# Mutating a helical minibinder against a zinc-finger domain-containing protein

The target was a zinc-finger domain-containing protein from Acidimicrobiales, and the sequence used may represent a single domain of it. The site lay mostly on its helices, with some loop residues, and mixed hydrophobic side chains with acidic ones.

Target sequence: MTEHRSIDSELIEALTAAGDPYLSCDDCFEQTDVAVESLLATDGHLDDPFRVHLLRCPACHDEAVSLAELIGPELGLTPTEATARLDAELVREGAP

The binder was a 64-residue minibinder with two helices.

Starting sequence: SDDDDDDDEIKKILKEKYDAFYKAKEKLIEKLEKSGDDDNKIIKRRIEKAEEIIELIEEAIESL

This is the structural model for those sequences.
Amino acid sequence: MTEHRSIDSELIEALTAAGDPYLSCDDCFEQTDVAVESLLATDGHLDDPFRVHLLRCPACHDEAVSLAELIGPELGLTPTEATARLDAELVREGAP
Amino acid sequence: SDDDDDDDEIKKILKEKYDAFYKAKEKLIEKLEKSGDDDNKIIKRRIEKAEEIIELIEEAIESL
């Protein structure tokens, strides 16, 4: 029996996304720290292209979560509060 | 197993993304060095994530 592939189709789809007006993975990655810090510091909103990309891309979402855990305590939030705020912003139209 | 047009297009895109994240990692390493301190946990975590993404891209290319 061969091992499971570690690659899933969602990662490939996110990396090869067809939507031109949305952020690429590398553009998203480059702005993630500023976007997360601004969200947490100002209780603002994420730009739609960035937010949509995080919903589609598990790798970029995981990085944003990790940054929220590190940035949050600098702003007086627990890591859990910071990640909860990030996820709430990602799904604010249809919050869980 | 066979060479496929779809796989070749996906590999091309993945190689372009590999280069983009590799450049992002290099920029972060330079930024960390300019900070002059290992206290920058945020930059170090971003470097780790870039490395993780690069590894995932390599695995994706190899699986095609």

All structures were computed, and every binding outcome came from a prediction of the interface, not a measurement. Each variant was made from the running best and compared with it, beginning with the starting design.

## 1. Lys17Arg/Ala20Leu

Lys17Arg/Ala20Leu, on binder helix 1, left predicted binding unchanged. Lys17 had touched target Leu15 and formed a salt bridge with target Asp26, whereas arginine hydrogen-bonded to the target backbone at Leu15 and Ala17. Leu20 kept alanine's contact with target Asp26 and added Cys25. Binder Ala50 and Ile53 lost target Phe29, so gains and losses may have cancelled. Neither mutation was kept.

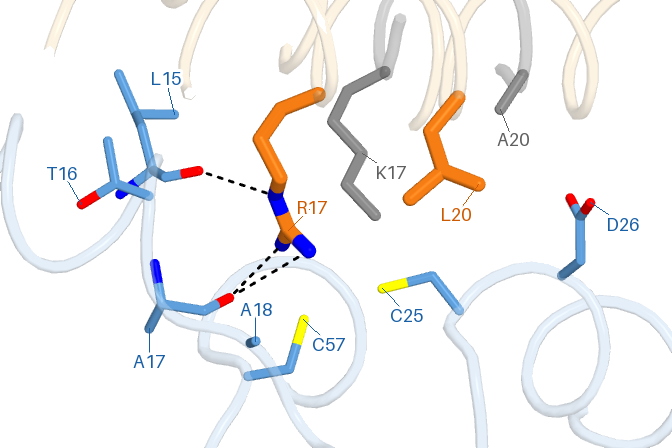
Lys17Arg/Ala20Leu, with old side chains in gray, new ones in orange and target residues, including Leu15, Ala17, Cys25 and Asp26, in blue. Each close-up shows one of several predicted models, with close polar atoms joined by dashes; some don't hold up in repeat predictions, and the text doesn't count them.

## 2. Lys41Met

With Lys41Met on helix 2, predicted binding stayed about the same. Lysine had only grazed target Leu70, and methionine settled against it. The hydrophobic pairing was chemically reasonable but apparently worth little, and the starting design remained the running best.

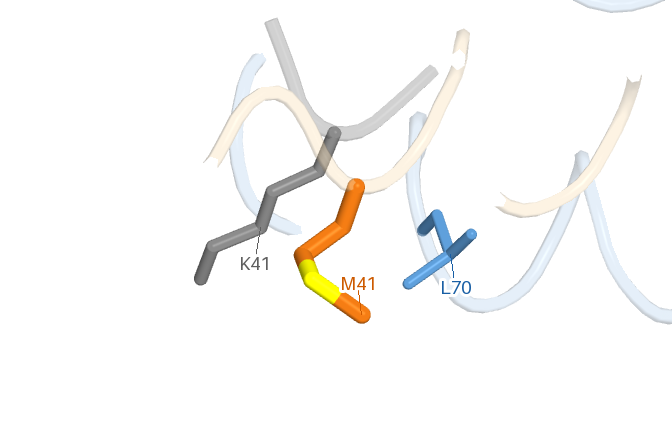
Lys41Met beside target Leu70.

## 3. Asp38Gly

The loop mutation Asp38Gly made no appreciable difference to predicted binding. Neither residue had a lasting contact with the target, which probably explained the tolerance. A distant new contact between binder Ala60 and target Ile12 brought no evident benefit, and Asp38 stayed.

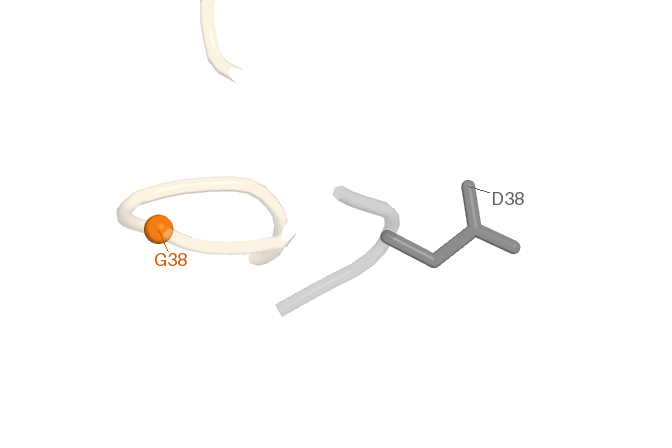
Asp38Gly, with the old binder laid onto the new pose and no target residue near enough to draw.

## 4. Phe21Lys/Ile42Leu

Predicted binding was reduced by Phe21Lys/Ile42Leu. On helix 1, Phe21 had rested against target Cys25, Asp26 and Phe29, while Ile42 on helix 2 had met target Ile71. The variant could not be placed reliably, so its contacts were unknown. Putting a charge where an aromatic ring had packed seemed the likelier cause, although the mutations were not separated. Both were discarded.

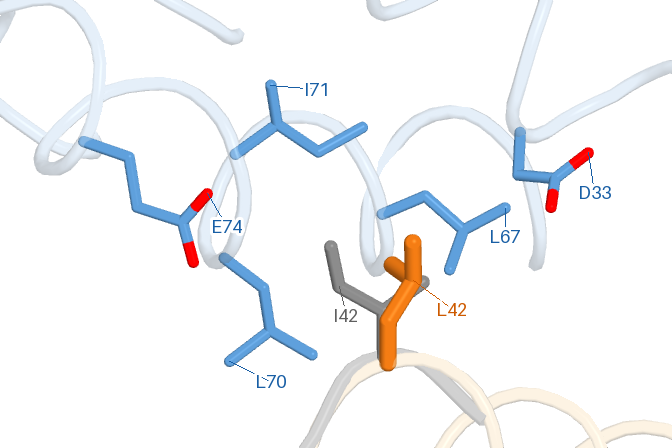
Ile42Leu with target Asp33, Leu67, Leu70, Ile71 and Glu74.

## 5. Ala60Leu

Ala60Leu, near the end of helix 2, left predicted binding level with the running best. Leucine reached target Asp8 and Ile12, where alanine had made no stable contact. However, binder Ile53 lost target Phe29 and Ala59, suggesting that packing had been traded from one place to another. The mutation was dropped.

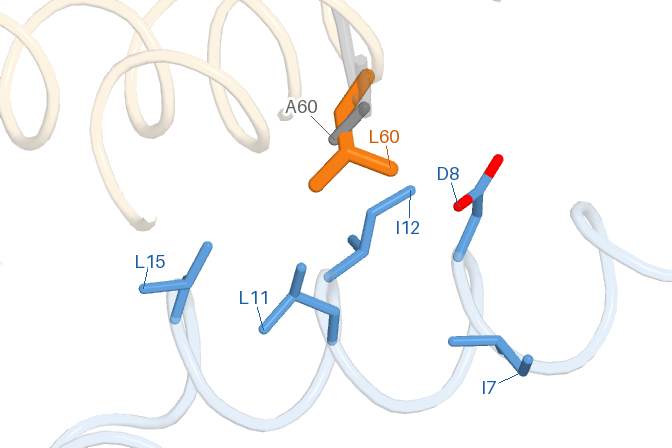
Ala60Leu among target Ile7, Asp8, Leu11, Ile12 and Leu15.

## 6. Leu14Ala/Leu56Met

Predicted binding was unchanged for Leu14Ala/Leu56Met. The leucines, one on each helix, had touched target Leu15 and Leu11 respectively, and neither replacement held a steady contact. The pose shifted and binder Phe21 gained target Ala59 and Cys60, which may have compensated. The variant was not carried forward.

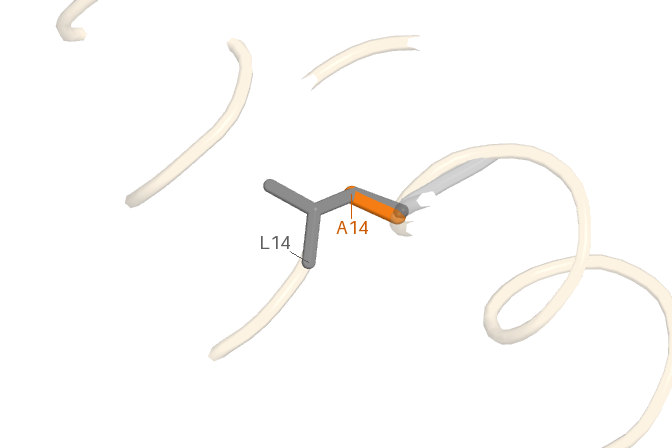
Leu14Ala, with the old binder superimposed on the new pose and no target residue within drawing range.

## 7. Ile10Met

Ile10Met on helix 1 had essentially no effect on predicted binding. Isoleucine had only brushed target Ile12, while the longer methionine lay against both Ile12 and Thr16 of the target. Extra hydrophobic contact here seemed insufficient to matter, and methionine was not adopted.

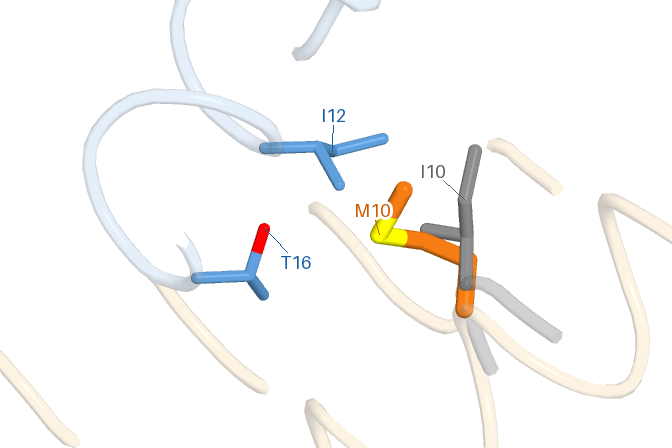
Ile10Met next to target Ile12 and Thr16.

## 8. Leu28Ala

After Leu28Ala on helix 1, predicted binding was much as before. Shortening the side chain removed its contact with target Phe29, implying that this particular contact was dispensable. The starting design was still the running best.

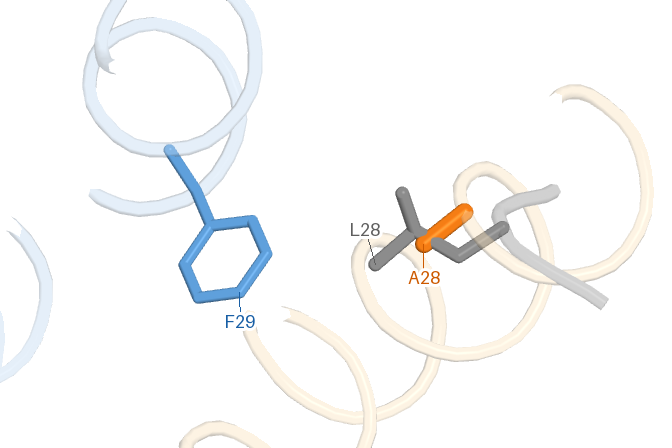
Leu28Ala and target Phe29.

## 9. Asp2Pro/Ile57Leu

Asp2Pro/Ile57Leu improved predicted binding. Binder position 2 had no stable target contact before or after. On helix 2, Ile57 had scarcely reached target Leu15, and the differently branched leucine packed against it. Binder Lys17 also gained target Cys25, and binder Arg46 gained target Phe29. A closer fit at position 57 was plausible, but an effect of proline at the start of helix 1 could not be excluded. Both mutations entered the running best.

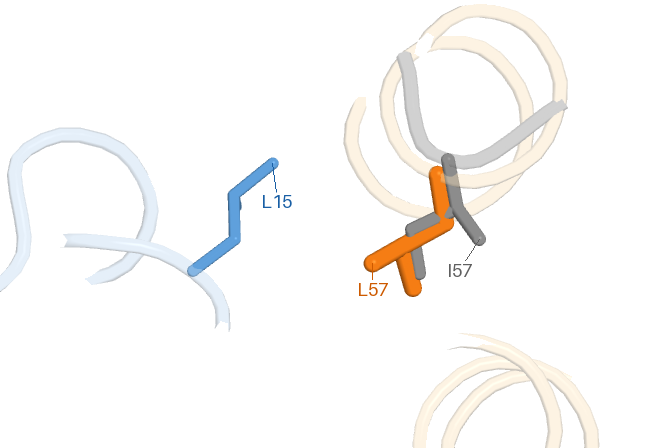
Ile57Leu beside target Leu15.

## 10. Ala24Gly

Predicted binding improved with Ala24Gly on helix 1. Alanine had pressed against target Phe29, which glycine hardly touched. Binder Ile53 lost that ring too, but binder Ile10, Leu14 and Ala20 gained contacts with target Ile12, Leu15 and Cys25, respectively. Glycine usually costs helix stability, yet removing the methyl group may have let this helix sit closer. The variant became the running best.

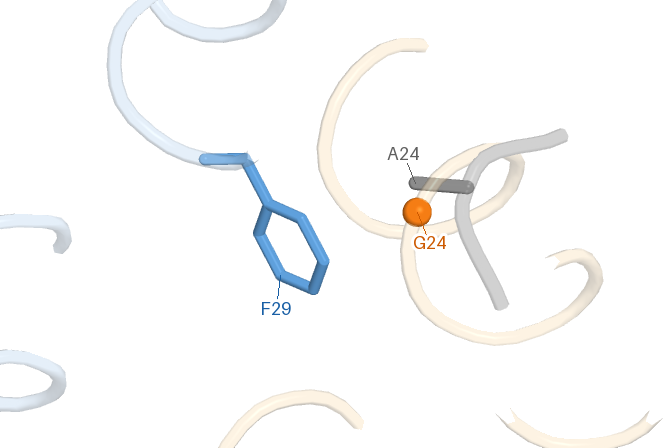
Ala24Gly facing target Phe29.

## 11. Lys17Tyr/Ala50Pro

Lys17Tyr/Ala50Pro sharply reduced predicted binding. Lys17 had lain against target Leu15 and Cys25. Ala50 had touched target Phe29 and made a backbone hydrogen bond to target Glu63. No dependable pose emerged for the variant. Proline lacks an amide hydrogen and could have disrupted helix 2, though the bulky tyrosine might also have contributed. The pair was rejected.

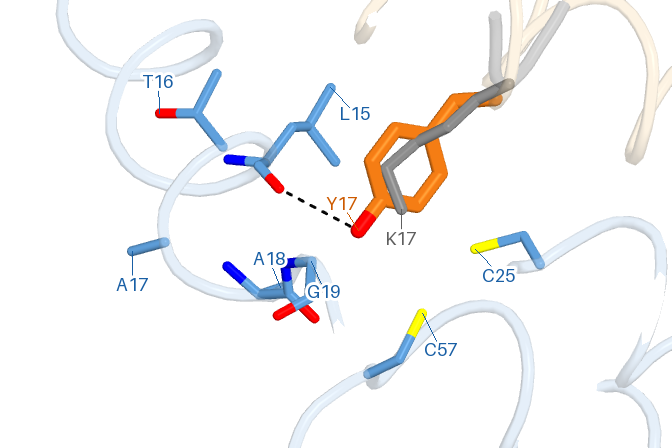
Lys17Tyr with target residues including Leu15, Thr16, Cys25 and Cys57.

## 12. Ile10Lys

With Ile10Lys, predicted binding was improved. Isoleucine had contacted target Ile12, whereas lysine formed a salt bridge with target Glu13 and lay along Thr16. Since the similarly long methionine had made no difference in an earlier background, the positive charge was the likely advantage. Lys10 was carried forward.

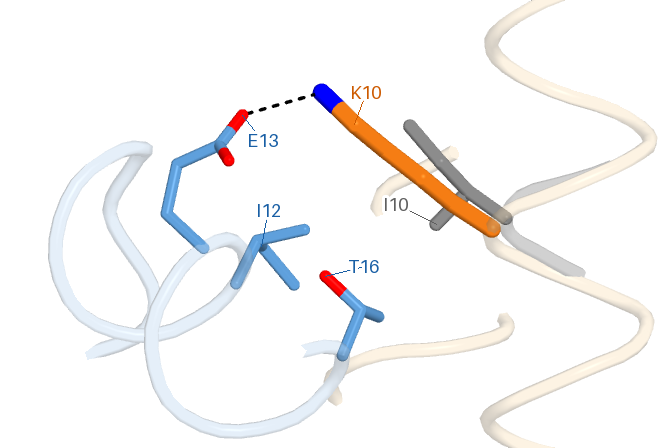
Ile10Lys near target Ile12, Glu13 and Thr16.

## 13. Gly24Ser

Gly24Ser caused a large reduction in predicted binding. Serine made fuller contact with target Phe29 than glycine had and hydrogen-bonded to target Glu30. Meanwhile, binder Ala20 lost target Cys25, and binder Phe21 lost target Ala59 and Cys60. As with alanine, even a small side chain here appeared to hinder the seating of helix 1. Glycine was retained.

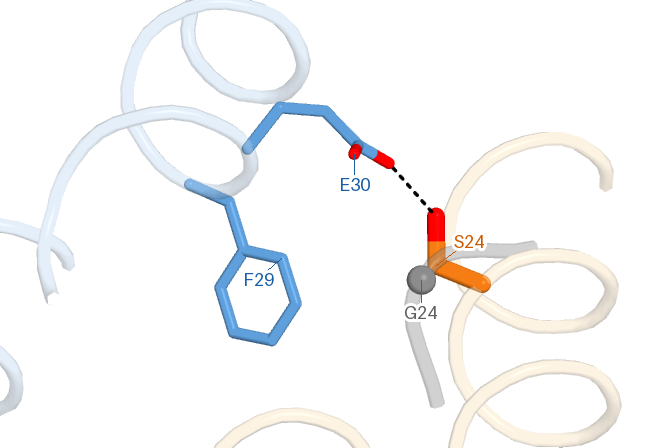
Gly24Ser with target Phe29 and Glu30.

## 14. Ile13Val/Ile53Lys

Predicted binding was greatly reduced for Ile13Val/Ile53Lys. Valine preserved the helix 1 contact with target Thr16. On helix 2, Ile53 had packed against target Ala59 and Glu63; lysine kept the former and formed salt bridges with target Glu3 and Asp62. Neighboring binder Lys49 lost its packing against target Asp62 and Glu63. The new charge pairs may not have repaid that disturbance, although valine's share was unknown. Neither mutation was kept.

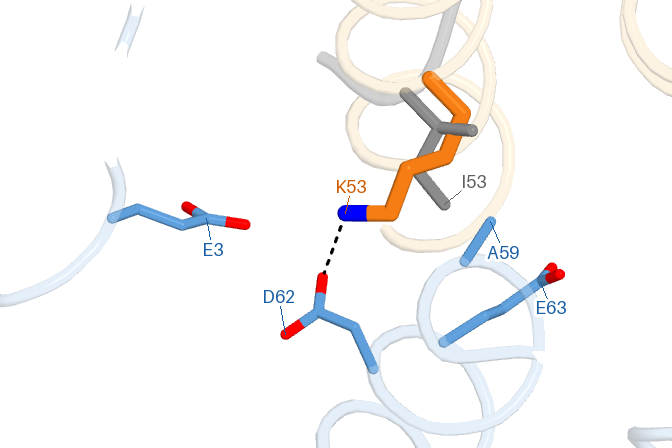
Ile53Lys among target Glu3, Ala59, Asp62 and Glu63.

## 15. Lys23Arg/Ala50Leu

Lys23Arg/Ala50Leu gave improved predicted binding. On helix 1, Lys23 had lacked a steady partner, and arginine formed a salt bridge with target Asp26. Ala50 had offered a backbone hydrogen bond to target Glu63, whereas the helix-friendly leucine packed against that residue and target Phe29, both of which binder Phe21 gave up. Either the charge pair or the larger hydrophobic side chain could have been responsible. Both joined the running best.

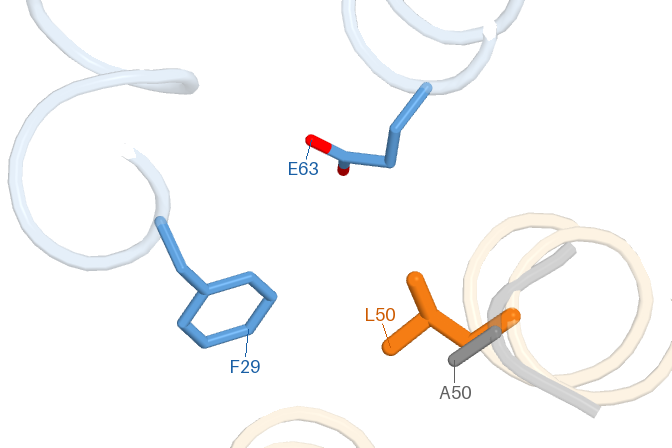
Ala50Leu beside target Phe29 and Glu63.

## 16. Lys10Ile/Gly24Lys

With Lys10Ile/Gly24Lys, predicted binding was strongly reduced. Restoring isoleucine removed the salt bridge to target Glu13 and left only faint contact with target Ile12 and Thr16. Unlike glycine, Lys24 leaned on target Phe29 and paired with target Asp33 and Glu63, but binder Ala20, Lys27 and Leu50 each lost contacts. Earlier variants suggested that both mutations were harmful, in unknown proportions. The running best stood.

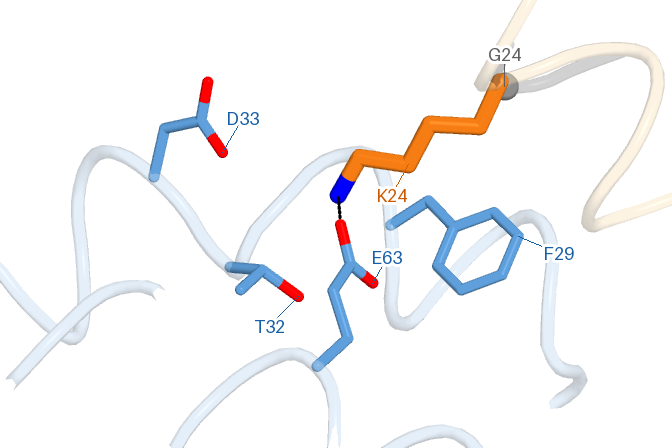
Gly24Lys with target Phe29, Thr32, Asp33 and Glu63.

## 17. Lys49Glu

Lys49Glu on helix 2 reduced predicted binding by a wide margin. Lysine had formed a salt bridge with target Asp62 and touched Ser66. Glutamate hydrogen-bonded to that serine but lost the bridge, and binder Leu50 and Ile53 parted from target Glu63. A negative charge was probably repelled by this acidic stretch, and Lys49 stayed.

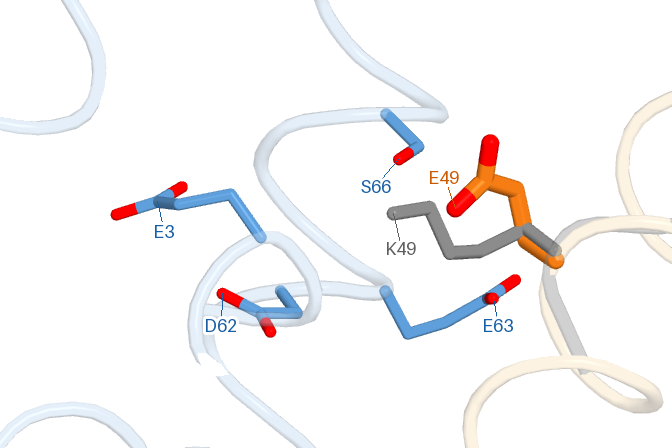
Lys49Glu near target Glu3, Asp62, Glu63 and Ser66.

## 18. Lys41Met/Glu59Asp

Predicted binding was improved by Lys41Met/Glu59Asp, both on helix 2. Position 41 had no lasting target contact in either form, and aspartate touched target Ile7 as glutamate had. Binder Lys27 lost packing against target Glu30. These contacts did not explain the gain. Lys41Met alone had been neutral, but in a different background, so neither mutation could be credited. Both were kept.

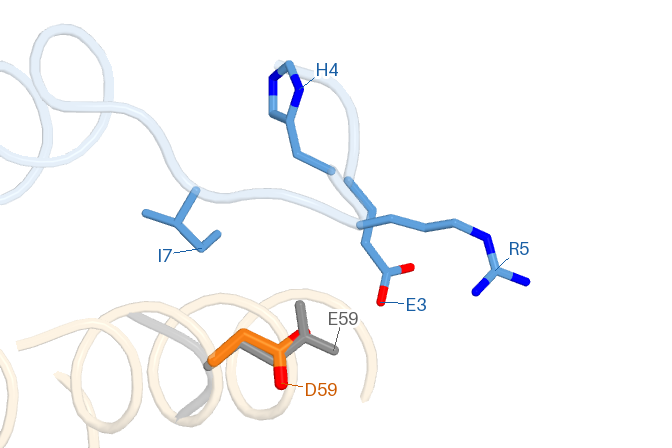
Glu59Asp with target Glu3, His4, Arg5 and Ile7.

## The overall best design

Variant 18 was the overall best, with a confidently modelled interface and predicted binding far improved over the start. It carried Asp2Pro/Ile10Lys/Lys23Arg/Ala24Gly/Lys41Met/Ala50Leu/Ile57Leu/Glu59Asp.

Final sequence: SPDDDDDDEKKKILKEKYDAFYRGKEKLIEKLEKSGDDDNMIIKRRIEKLEEIIELLEDAIESL

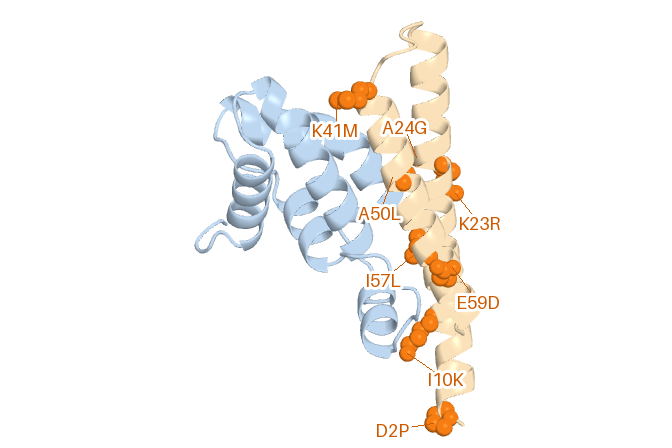
The whole final complex, with the target in pale blue, the binder in pale orange and side chains that differ from the start as orange spheres.

## What this target wants from a binder

The predictions favored hydrophobic packing along both binder helices. In the best design, binder Phe21 met target Cys25, Ala59 and Cys60, binder Leu50 and Ile53 together covered target Phe29, Ala59 and Glu63, and binder Leu14 and Leu57 shared target Leu15. An aromatic residue at 21 and aliphatic ones at 50, 53 and 57 looked preferable, though that evidence came from paired mutations. Binder Leu14, Leu28 and Leu56 appeared more tolerant.

They also favored positive side chains facing the target's acids. Single mutations supported binder Lys10 opposite target Glu13 and binder Lys49 opposite target Asp62. Further modelled salt bridges, not tested individually, joined binder Arg23 to target Asp26, binder Lys27 to target Glu30, and binder Arg46 to target Asp33 and Glu63. At binder position 24, facing target Phe29, the preference was for glycine, apparently because it left room for helix 1 to settle.

The predictions argued against a side chain at 24 and a negative charge at 49 and, less certainly, against lysine at 21 or 53 and proline at 50. A new hydrogen bond or salt bridge was no guarantee of better predicted binding, especially when neighboring residues lost their packing.